Scientist: What makes this site hard to bind? The target is the HTH LytTR-type domain-containing protein from Arcticibacterium luteifluviistationis, and LytTR domains typically bind DNA. The binder is a nanobody.

Colleague: The site is mixed. Oily side chains lie beside lysines, and strand backbone offers hydrogen bonds that need partners. A binder must cover the grease, answer the positive charge and pair with the backbone all at once. Everything said here about structure or binding is a model's reasonable guess, computed and not measured.

Scientist: Here are the sequences, each numbered from its first residue.
Target sequence: MKILNQPKFLNQTEPSMISHLQASSNYTVLTMKNGKKLISAYHLKTFEILFSDEDFIRINRANLVNSSFIKRTVLSDHGIYIQLKNKEEILIPRRRKAMLQEKYPNLFTTSQTTL
Starting nanobody: QVQLQESGGGLVQPGGSLRLSCAASGLTYSDNGIGWFRQAPGKEREFVAMISLSSGFTDYADSVKGRFTISRDNGKNTVYLQMDSLKPEDTAVYYCAATSDTIFYYTDPDGYDSWGQGTQVTVSS

Co-folded model of the target and the binder:
């Protein structure tokens, strides 16, 4: 089913090769697992819909992450973070914790507490 | 159609500064990006910085973050690369590049359609 026009790059790119997507003002930056980056004029929400059958997790307003690229979840005094395999850290907003824990319980089974 | 001309290269001592200019002509719509790449002898072209002309989004290679700043001229199709705290490893031919694609690999030379001739930057002790 196509509710939206599919970007042409998907003809040449498997979603599994993407590590994460980040909203930037009016654009979305896609980081590939090999470290290359793309910029797209599509909103992050468009990619969330396009990848709804894939293993991507919307962590917060600005970040859509391939679950295969998540290294761990870290619990600290300053909040809860996703650490990616490239060591980038993404905040889990307090309001999203309960929903993420319910929908993706495995995301929190290997978390580490940091003080 | 799009034509790019770099200028501002030269010889500078370590710790010095240079400002490169990329004059672009033939741009008919500005939802595209301008990138700077560099190539040292015997190496492949590598990404340095990019700016999206429509949004102002910028990004930098890790090796130049905090030292280099990309910007654009208001009212002209000129993009600048301010290079501060220069190091010998910054020695290279610097190229500007442009693309009209709305989705493109901006860290890869293959993401760009048009290229300038390059300007030499030499940082020597």
């Amino acid at each position: 089913m196509k509710i939206l026009n599919q970007p042409k790059f998907l003809n040449q790119t498997e979603p599994s090769m993407i590590s994460h997507l980040q909203a930037s003002s009016n654009y979305t930056v896609l980081t590939m697992k090999n470290g290359k980056k793309l910029i797209s004029a599509y909103h992050l929400k468009t990619f969330e819909i396009l990848f709804s059958d894939e293993d991507f997790i919307r962590i917060n307003r600005a970040n859509l992450v391939n679950s295969s690229f998540i290294k761990r979840t870290v619990l600290s005094d300053h909040g809860i973070y996703i650490q990616l395999k490239n060591k980038e850290e993404i905040l889990i907003p307090r309001r999203r914790k309960a929903m993420l824990q319910e929908k993706y319980p495995n995301l929190f089974t290997t978390s580490q507490t940091t003080l | 159609q799009v034509q790019l001309q770099e200028s501002g290269g030269g010889l500078v001592q370590p710790g010095g500064s240079l400002r490169l200019s990329c004059a672009a002509s033939g741009l008919t719509y500005s939802d595209n990006g301008i990138g700077w790449f560099r190539q040292a002898p015997g190496k492949e072209r590598e990404f340095v910085a990019m700016i999206s002309l429509s949004s102002g989004f910028t990004d930098y290679a890790d090796s130049v973050k905090g030292r280099f700043t990309i910007s654009r001229d208001n009212g002209k199709n000129t993009v600048y690369l301010q290079m501060d705290s220069l190091k010998p490893e910054d020695t290279a031919v610097y190229y500007c590049a442009a693309t009209s694609d709305t989705i493109f690999y901006y860290t890869d030379p293959d993401g760009y359609d048009s290229w300038g001739q390059g300007t030499q930057v030499t940082v020597s002790s």

Colleague: In the starting model, CDR3 does most of the work. The backbones of T102, F104 and Y106 pair with those of target A41, I39 and K37. D108 forms a salt bridge with target K36, and D59 in CDR2 forms one with target K37. Also in CDR2, S55 touches target Y27, while F57 covers S24, V29 and I39.

Scientist: Start with CDR2. Assume S55->F were introduced. Is binding to the target predicted to drop?

Colleague: No, it's predicted to rise, and by a large margin, so F55 joins the parent sequence. The small serine meets only target Y27. Phenylalanine still packs against Y27 and also reaches I39, S40 and A41. The likely reason is that a large aromatic ring buries more oily surface than a short polar side chain can.

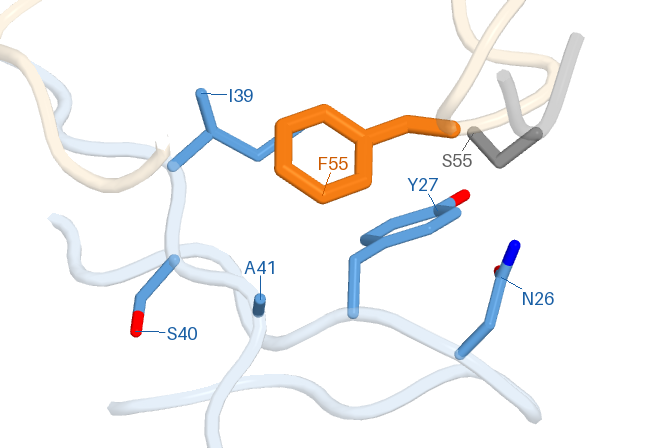
S55->F in close-up, with the old side chain gray, the new one orange and target residues N26, Y27, I39, S40 and A41 blue. Here and below, any dashes link polar atoms that lie close in one sampled model; the text counts only contacts that most of the models share.

Scientist: Next, a triple variant. Say what S54->D, F104->Y and D108->Y together do to the predicted interaction with the target.

Colleague: They loosen it severely in the predictions, so the parent sequence stands. In the parent, S54 only grazes target N26, F104 pairs with and packs against I39, and D108 holds K36 through opposite charge. The model finds no placement for the variant that it trusts, so its new contacts can't be read. Losing the negative charge opposite K36 may contribute, but the three substitutions can't be separated.

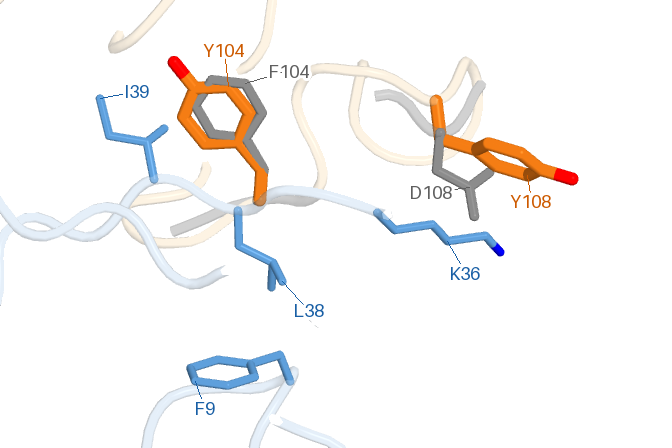
F104->Y and D108->Y in close-up, with target residues F9, K36, L38 and I39.

Scientist: How would T107->E, in CDR3, change the binder's predicted engagement with the target?

Colleague: It weakens engagement by a large margin, and the parent keeps T107. That threonine's side chain hydrogen-bonds to the backbone of target K37 and rests against the same residue. Glutamate's charge ought to suit a lysine-rich patch, so charge alone doesn't explain the result. The longer side chain may simply fit poorly, but the variant's pose is too uncertain to show it.

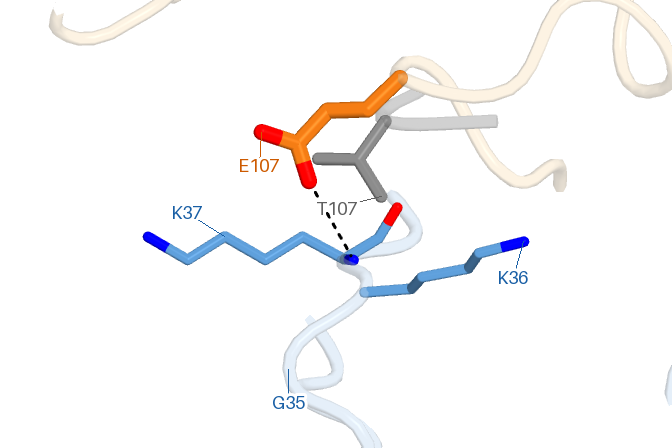
T107->E in close-up, with target residues G35, K36 and K37.

Scientist: Assume T102->I were introduced near the start of CDR3. Is binding predicted to drop?

Colleague: No, it's predicted to rise plainly, and I102 enters the parent sequence. The backbone hydrogen bond with target A41 survives the substitution. What's new is the side chain, which now packs against target Y42. Isoleucine is larger and oilier than threonine, which probably lets this position add contact without disturbing the backbone pairing.

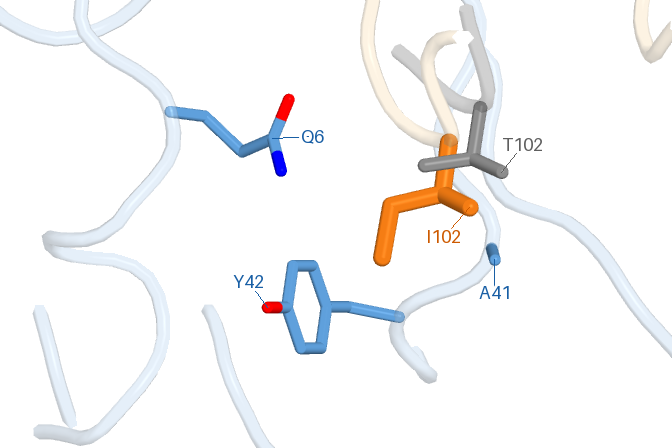
T102->I in close-up, with target residues Q6, A41 and Y42.

Scientist: Say what S52->M, F55->G and Y105->D together do to the predicted interaction.

Colleague: They loosen it by a large margin, so none is carried forward. M52 gains contact with target Y27 and I39, and D105 forms a salt bridge with K36. But G55 gives up nearly everything F55 covered, and D105 loses Y105's hydrogen bond to T13 and its packing on M32. The whole binder also shifts, costing D59 its salt bridge with K37 and Y106 its backbone pairing there. The new contacts presumably don't repay those losses, though no single substitution can be blamed.

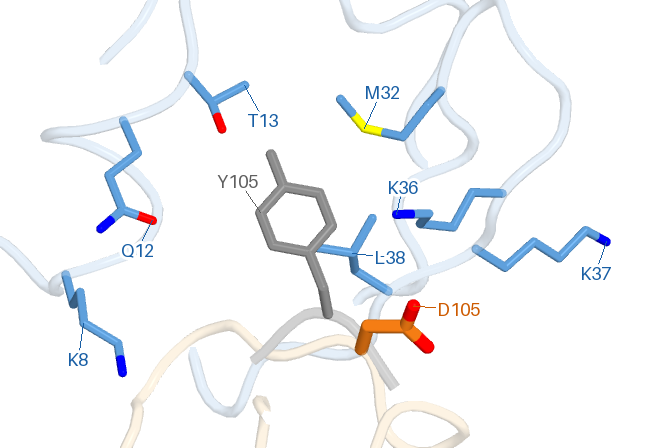
Y105->D from the triple variant in close-up, with target residues K8, Q12, T13, M32, K36, K37 and L38.

Scientist: How would F55->Q, D59->S and D101->N together change the predicted engagement?

Colleague: They weaken it by a large margin, and the parent sequence is unchanged. F55 packs on target Y27, I39, S40 and A41, while D59 and D101 form salt bridges with K37 and K8. The variant exchanges an aromatic ring for a polar side chain and removes two negative charges that face lysines. Those losses plausibly add up, but the model offers no dependable pose and the shares can't be divided.

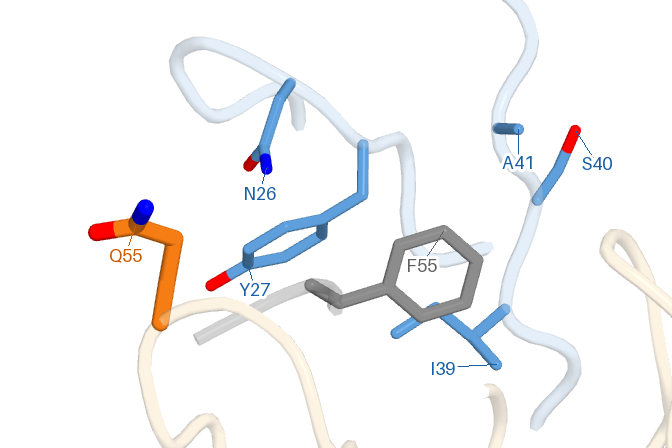
F55->Q in close-up, with the variant laid onto the earlier design's pose and target residues N26, Y27, I39, S40 and A41 drawn.

Scientist: G111 sits late in CDR3. Assume G111->E were introduced. Is binding predicted to drop?

Colleague: Yes, predicted to drop by a large margin, so glycine stays. G111 makes no lasting contact with the target, so no lost contact accounts for this. Glutamate is far bulkier, and crowding or a disturbed loop is possible. That remains a guess, because the variant's placement is unreliable.

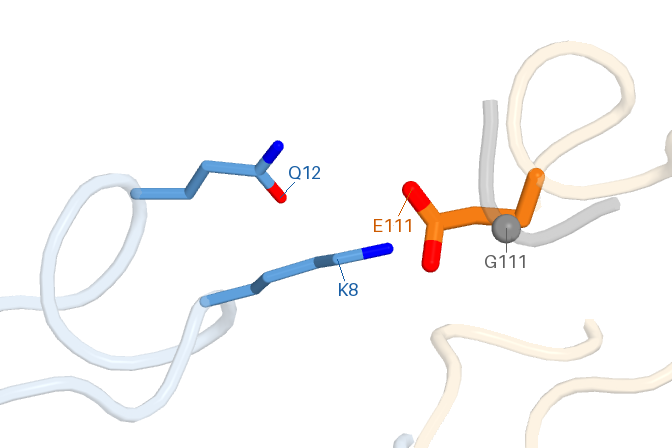
G111->E in close-up, with target residues K8 and Q12.

Scientist: Y105->D came up earlier in a group. Say what it does alone to the predicted interaction.

Colleague: It loosens it by a large margin, and the parent keeps Y105. This tyrosine hydrogen-bonds to target T13 and packs against M32 and L38. Aspartate is small and charged, so it is probably a poor replacement beside those oily residues, even with lysines nearby. The model can't place this variant with confidence, so where D105 ends up is unknown.

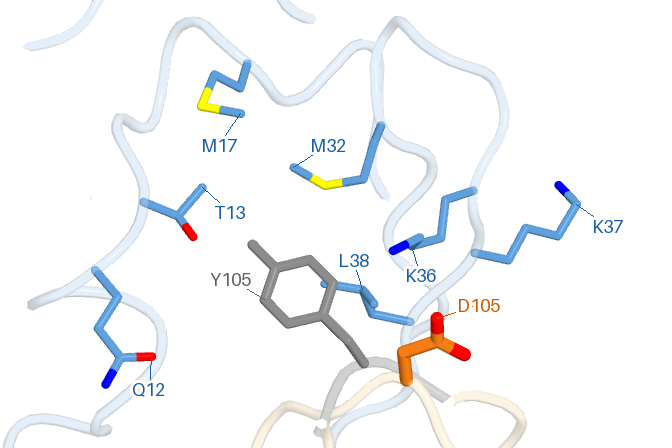
Y105->D as a single substitution in close-up, with target residues Q12, T13, M17, M32, K36, K37 and L38.

Scientist: And F55->G alone? How would it change the predicted engagement?

Colleague: It weakens engagement by a large margin, so F55 remains. Glycine has no side chain to replace the ring, and the packing on target Y27, I39, S40 and A41 disappears. Neighbors do respond: M50 touches I39, S52 touches Y27, and S54 hydrogen-bonds to Y27. Those small gains apparently don't make up for the missing aromatic surface.

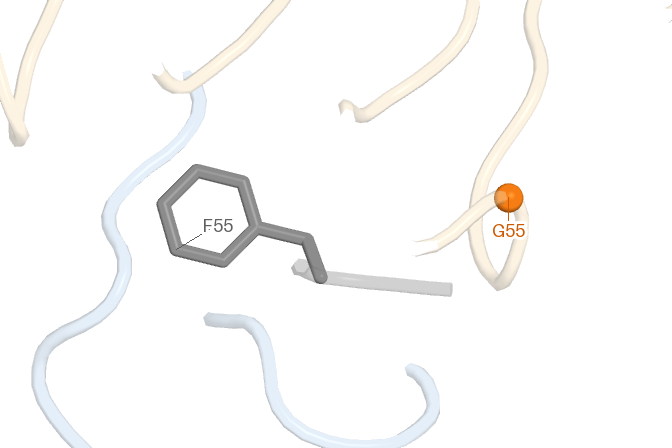
F55->G in close-up, with the old binder laid onto the new pose and no target residue close enough to be drawn.

Scientist: Assume F55->I, F104->Y and Y105->I were introduced together. Is binding predicted to drop?

Colleague: Yes, predicted to drop by a large margin, and the parent sequence is kept. All three parent residues are aromatic and touch the target: F55 around Y27 and I39, F104 at I39, and Y105 at T13, M32 and L38. Two rings become isoleucine, which is still oily but not aromatic, and F104 gains a polar hydroxyl. Any of these could hurt. The prediction gives no firm pose and can't tell them apart.

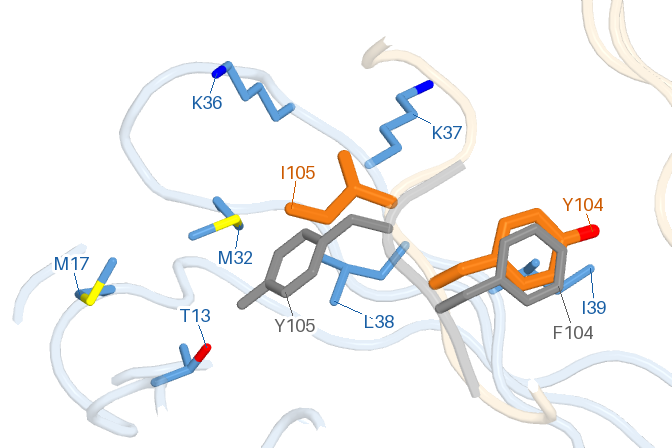
F104->Y and Y105->I in close-up, with target residues T13, M17, M32, K36, K37, L38 and I39.

Scientist: Say what I103->Y, in CDR3, does to the predicted interaction.

Colleague: It loosens it by a large margin, so isoleucine stays. I103 nestles among target Q6, F9, L38 and S40. Y103 contacts S40, A41 and Y42 instead, giving up F9 and L38. The I102 backbone pairing with A41 is lost too. A larger, more polar side chain seems ill suited to the oily spot that isoleucine fills.

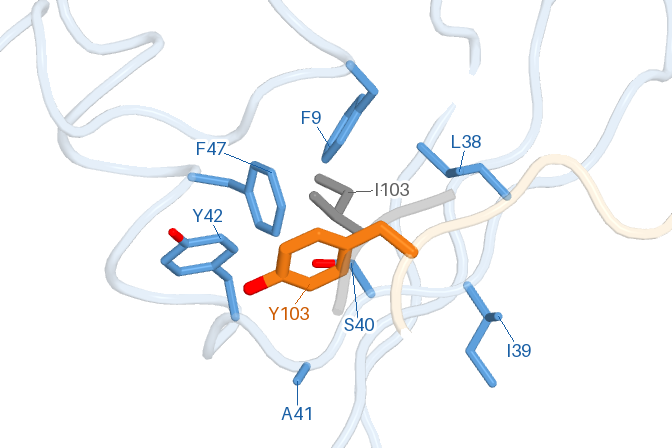
I103->Y in close-up, with target residues F9, L38, I39, S40, A41, Y42 and F47.

Scientist: How would S52->M, S54->G and D110->N together change the predicted engagement?

Colleague: They strengthen it plainly, and all three enter the parent sequence. S52 had no lasting target contact, whereas M52 packs on Y27 and I39. S54 gives up its backbone hydrogen bond to N26, and G54 only brushes Y27. F55 shifts from I39, S40 and A41 toward N26, and its backbone now bonds to Y27. D110 had no steady contact, and N110 barely meets K8. Methionine's added oily surface is a reasonable explanation, but the three were never tested apart.

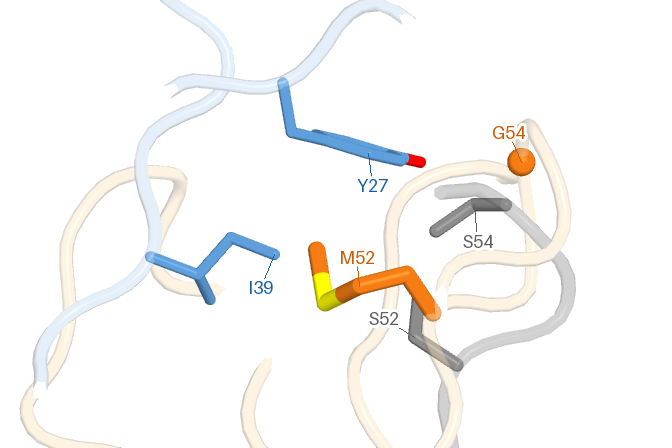
S52->M and S54->G in close-up, with target residues Y27 and I39.

Scientist: Assume F104->M were introduced into that updated parent. Is binding predicted to drop?

Colleague: Yes, predicted to drop by a large margin, so F104 stays. Oddly, M104 keeps both the backbone pairing and the packing with target I39. The losses are elsewhere: D101's salt bridge with K8, and I102's contacts with Q6 and A41. Why this substitution should cause them isn't clear from the contacts.

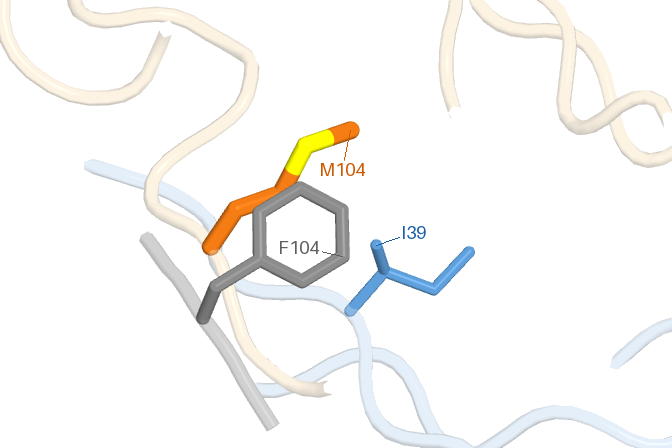
F104->M in close-up, with target residue I39.

Scientist: Say what Y106->D does to the predicted interaction.

Colleague: It loosens it by a large margin, and the parent keeps Y106. The tyrosine packs across target K37, L38 and I39 while its backbone pairs with K37. Aspartate could attract a lysine, but it is too small and too polar to cover L38 and I39 in the same way. That is the likely cost, although the variant's own pose isn't trustworthy.

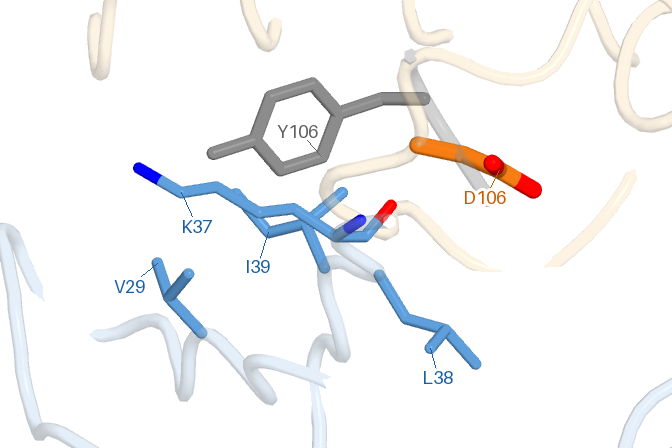
Y106->D in close-up, with the variant laid onto the earlier design's pose and target residues V29, K37, L38 and I39 drawn.

Scientist: Back to Y105, this time with an oily replacement. How would Y105->V change the predicted engagement?

Colleague: It weakens it plainly, so the substitution is dropped. V105 still packs on target K36 and L38, but it loses the hydrogen bond to T13 and the contact with M32. D113 also loses its salt bridge with K8. Valine is oily but small and can't hydrogen-bond through its side chain, so it probably does only part of tyrosine's job.

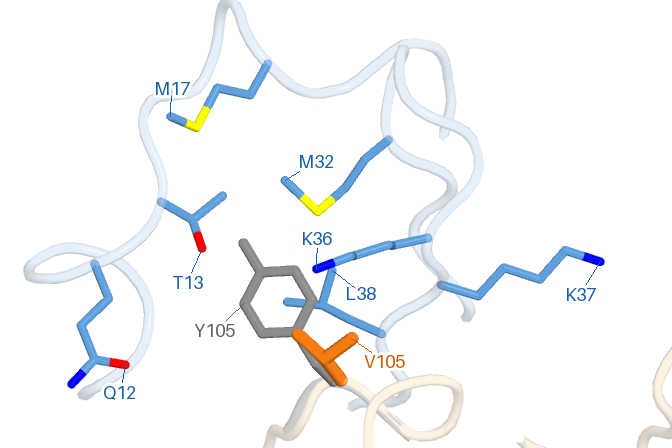
Y105->V in close-up, with target residues Q12, T13, M17, M32, K36, K37 and L38.

Scientist: Then assume Y105->G were introduced. Is binding predicted to drop?

Colleague: Yes, there is a plain predicted drop, and Y105 stays again. G105 only skims target K37 and L38, without the bond to T13 or the packing on M32 and K36. The salt bridges from D101 and D113 to K8 vanish as well. With no side chain, glycine presumably leaves the surface uncovered.

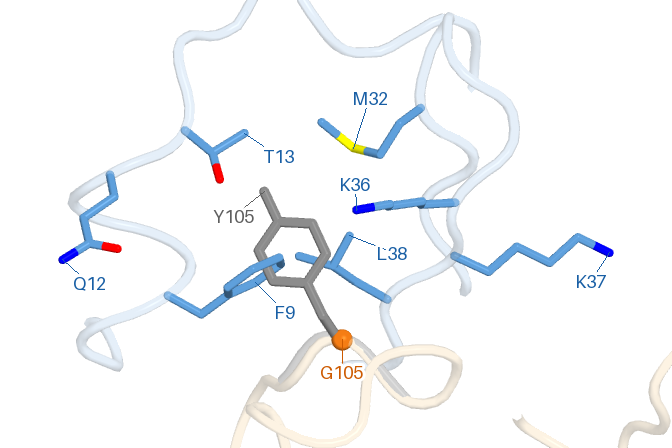
Y105->G in close-up, with target residues F9, Q12, T13, M32, K36, K37 and L38.

Scientist: Say what G56->M, D59->H and Y106->L together do to the predicted interaction.

Colleague: They loosen it by a large margin, and the parent sequence holds. G56 has no steady target contact, D59 forms a salt bridge with K37, and Y106 covers K37, L38 and I39. Replacing D59 removes a negative charge facing a lysine, and leucine lacks tyrosine's ring. Either may matter, but the pose is unclear and the effects are tangled.

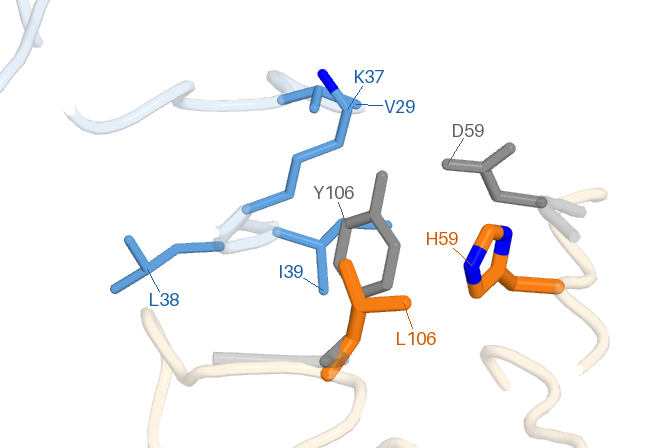
D59->H and Y106->L in close-up, with target residues V29, K37, L38 and I39.

Scientist: How would F104->I change the predicted engagement?

Colleague: It weakens it by a large margin, so F104 remains. The parent's phenylalanine packs on target I39 and pairs with its backbone. Isoleucine is also oily, so oiliness alone doesn't seem to be enough here. The ring's size or aromatic character may matter, but without a reliable pose that stays tentative.

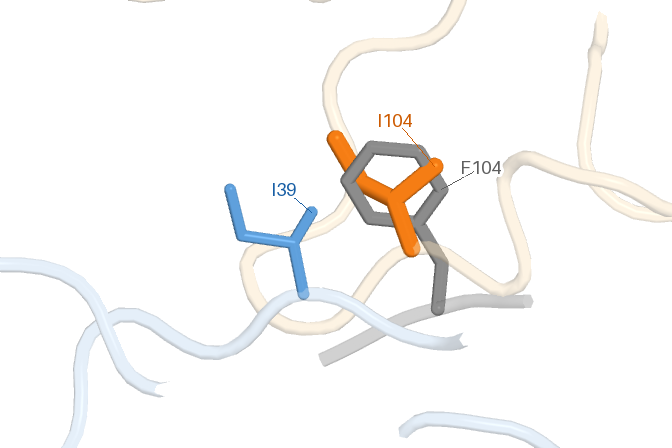
F104->I in close-up, with target residue I39.

Scientist: Assume D101->T, T107->V and N110->V were introduced together. Is binding predicted to drop?

Colleague: Yes, predicted to drop by a large margin, and none is kept. T101 can't replace D101's salt bridge with target K8, and V107 loses the side-chain hydrogen bond to K37's backbone. N110 barely touched K8, and V110 doesn't steadily touch anything. Y105's bond to T13 also goes. Losing charge and hydrogen bonding probably hurts, but the shares are unknown.

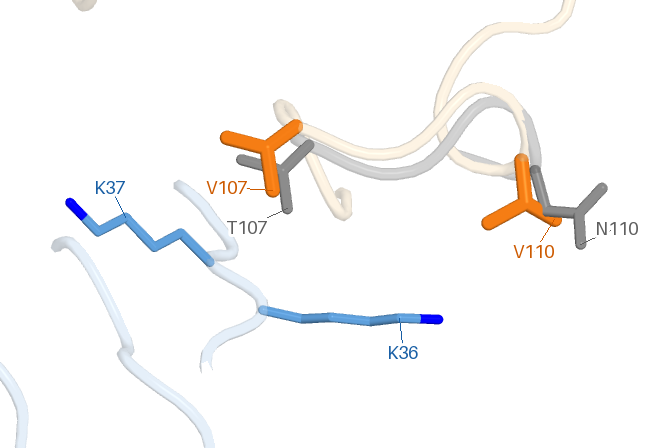
T107->V and N110->V in close-up, with target residues K36 and K37.

Scientist: So which sequence ends up predicted best?

Colleague: The parent carrying S52->M, S54->G, S55->F, T102->I and D110->N. It is predicted to be far better than the starting nanobody, with moderate confidence in its modelled interface.
Final nanobody: QVQLQESGGGLVQPGGSLRLSCAASGLTYSDNGIGWFRQAPGKEREFVAMIMLGFGFTDYADSVKGRFTISRDNGKNTVYLQMDSLKPEDTAVYYCAATSDIIFYYTDPNGYDSWGQGTQVTVSS

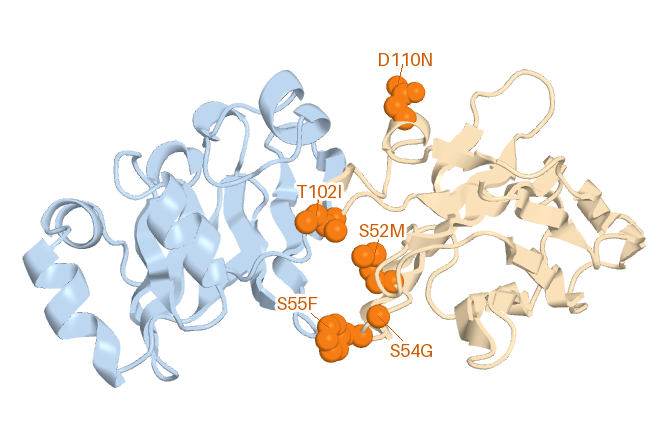
The whole final complex, with the target pale blue, the binder pale orange and the side chains that differ from the start shown as orange spheres.

Scientist: What does this target want from a binder?

Colleague: The predictions favor oily cover in CDR2 around target Y27. Phenylalanine at 55 has the clearest support: it helps when it arrives and hurts when glycine replaces it. Methionine at 52 looks useful beside it, but it gained only in company.

In CDR3, they favor isoleucine at 102, and isoleucine over tyrosine at 103. Keep F104, since methionine and isoleucine each fare far worse, even though the contacts don't fully say why. Keep Y105 as well: aspartate, valine and glycine all fall short, which suggests the site wants both tyrosine's packing and its bond to T13. Y106 should stay a large aromatic over K37, L38 and I39. Aspartate fails there alone, while leucine was tried only in a group.

For the lysines, keep acids where they already pair: D59 with K37, D101 and D113 with K8, and D108 with K36. Replacements at 59, 101 and 108 did badly, but always alongside other substitutions, and D113 was never changed, so that advice is softer. Keep T107 for its bond to K37's backbone.

Avoid adding acids just because lysines are near. Glutamate at 107 or 111, and aspartate at 105 or 106, are all predicted to be costly. Here, a charge seems to help only where it fits, and not at the expense of the side chains that cover the oily surface.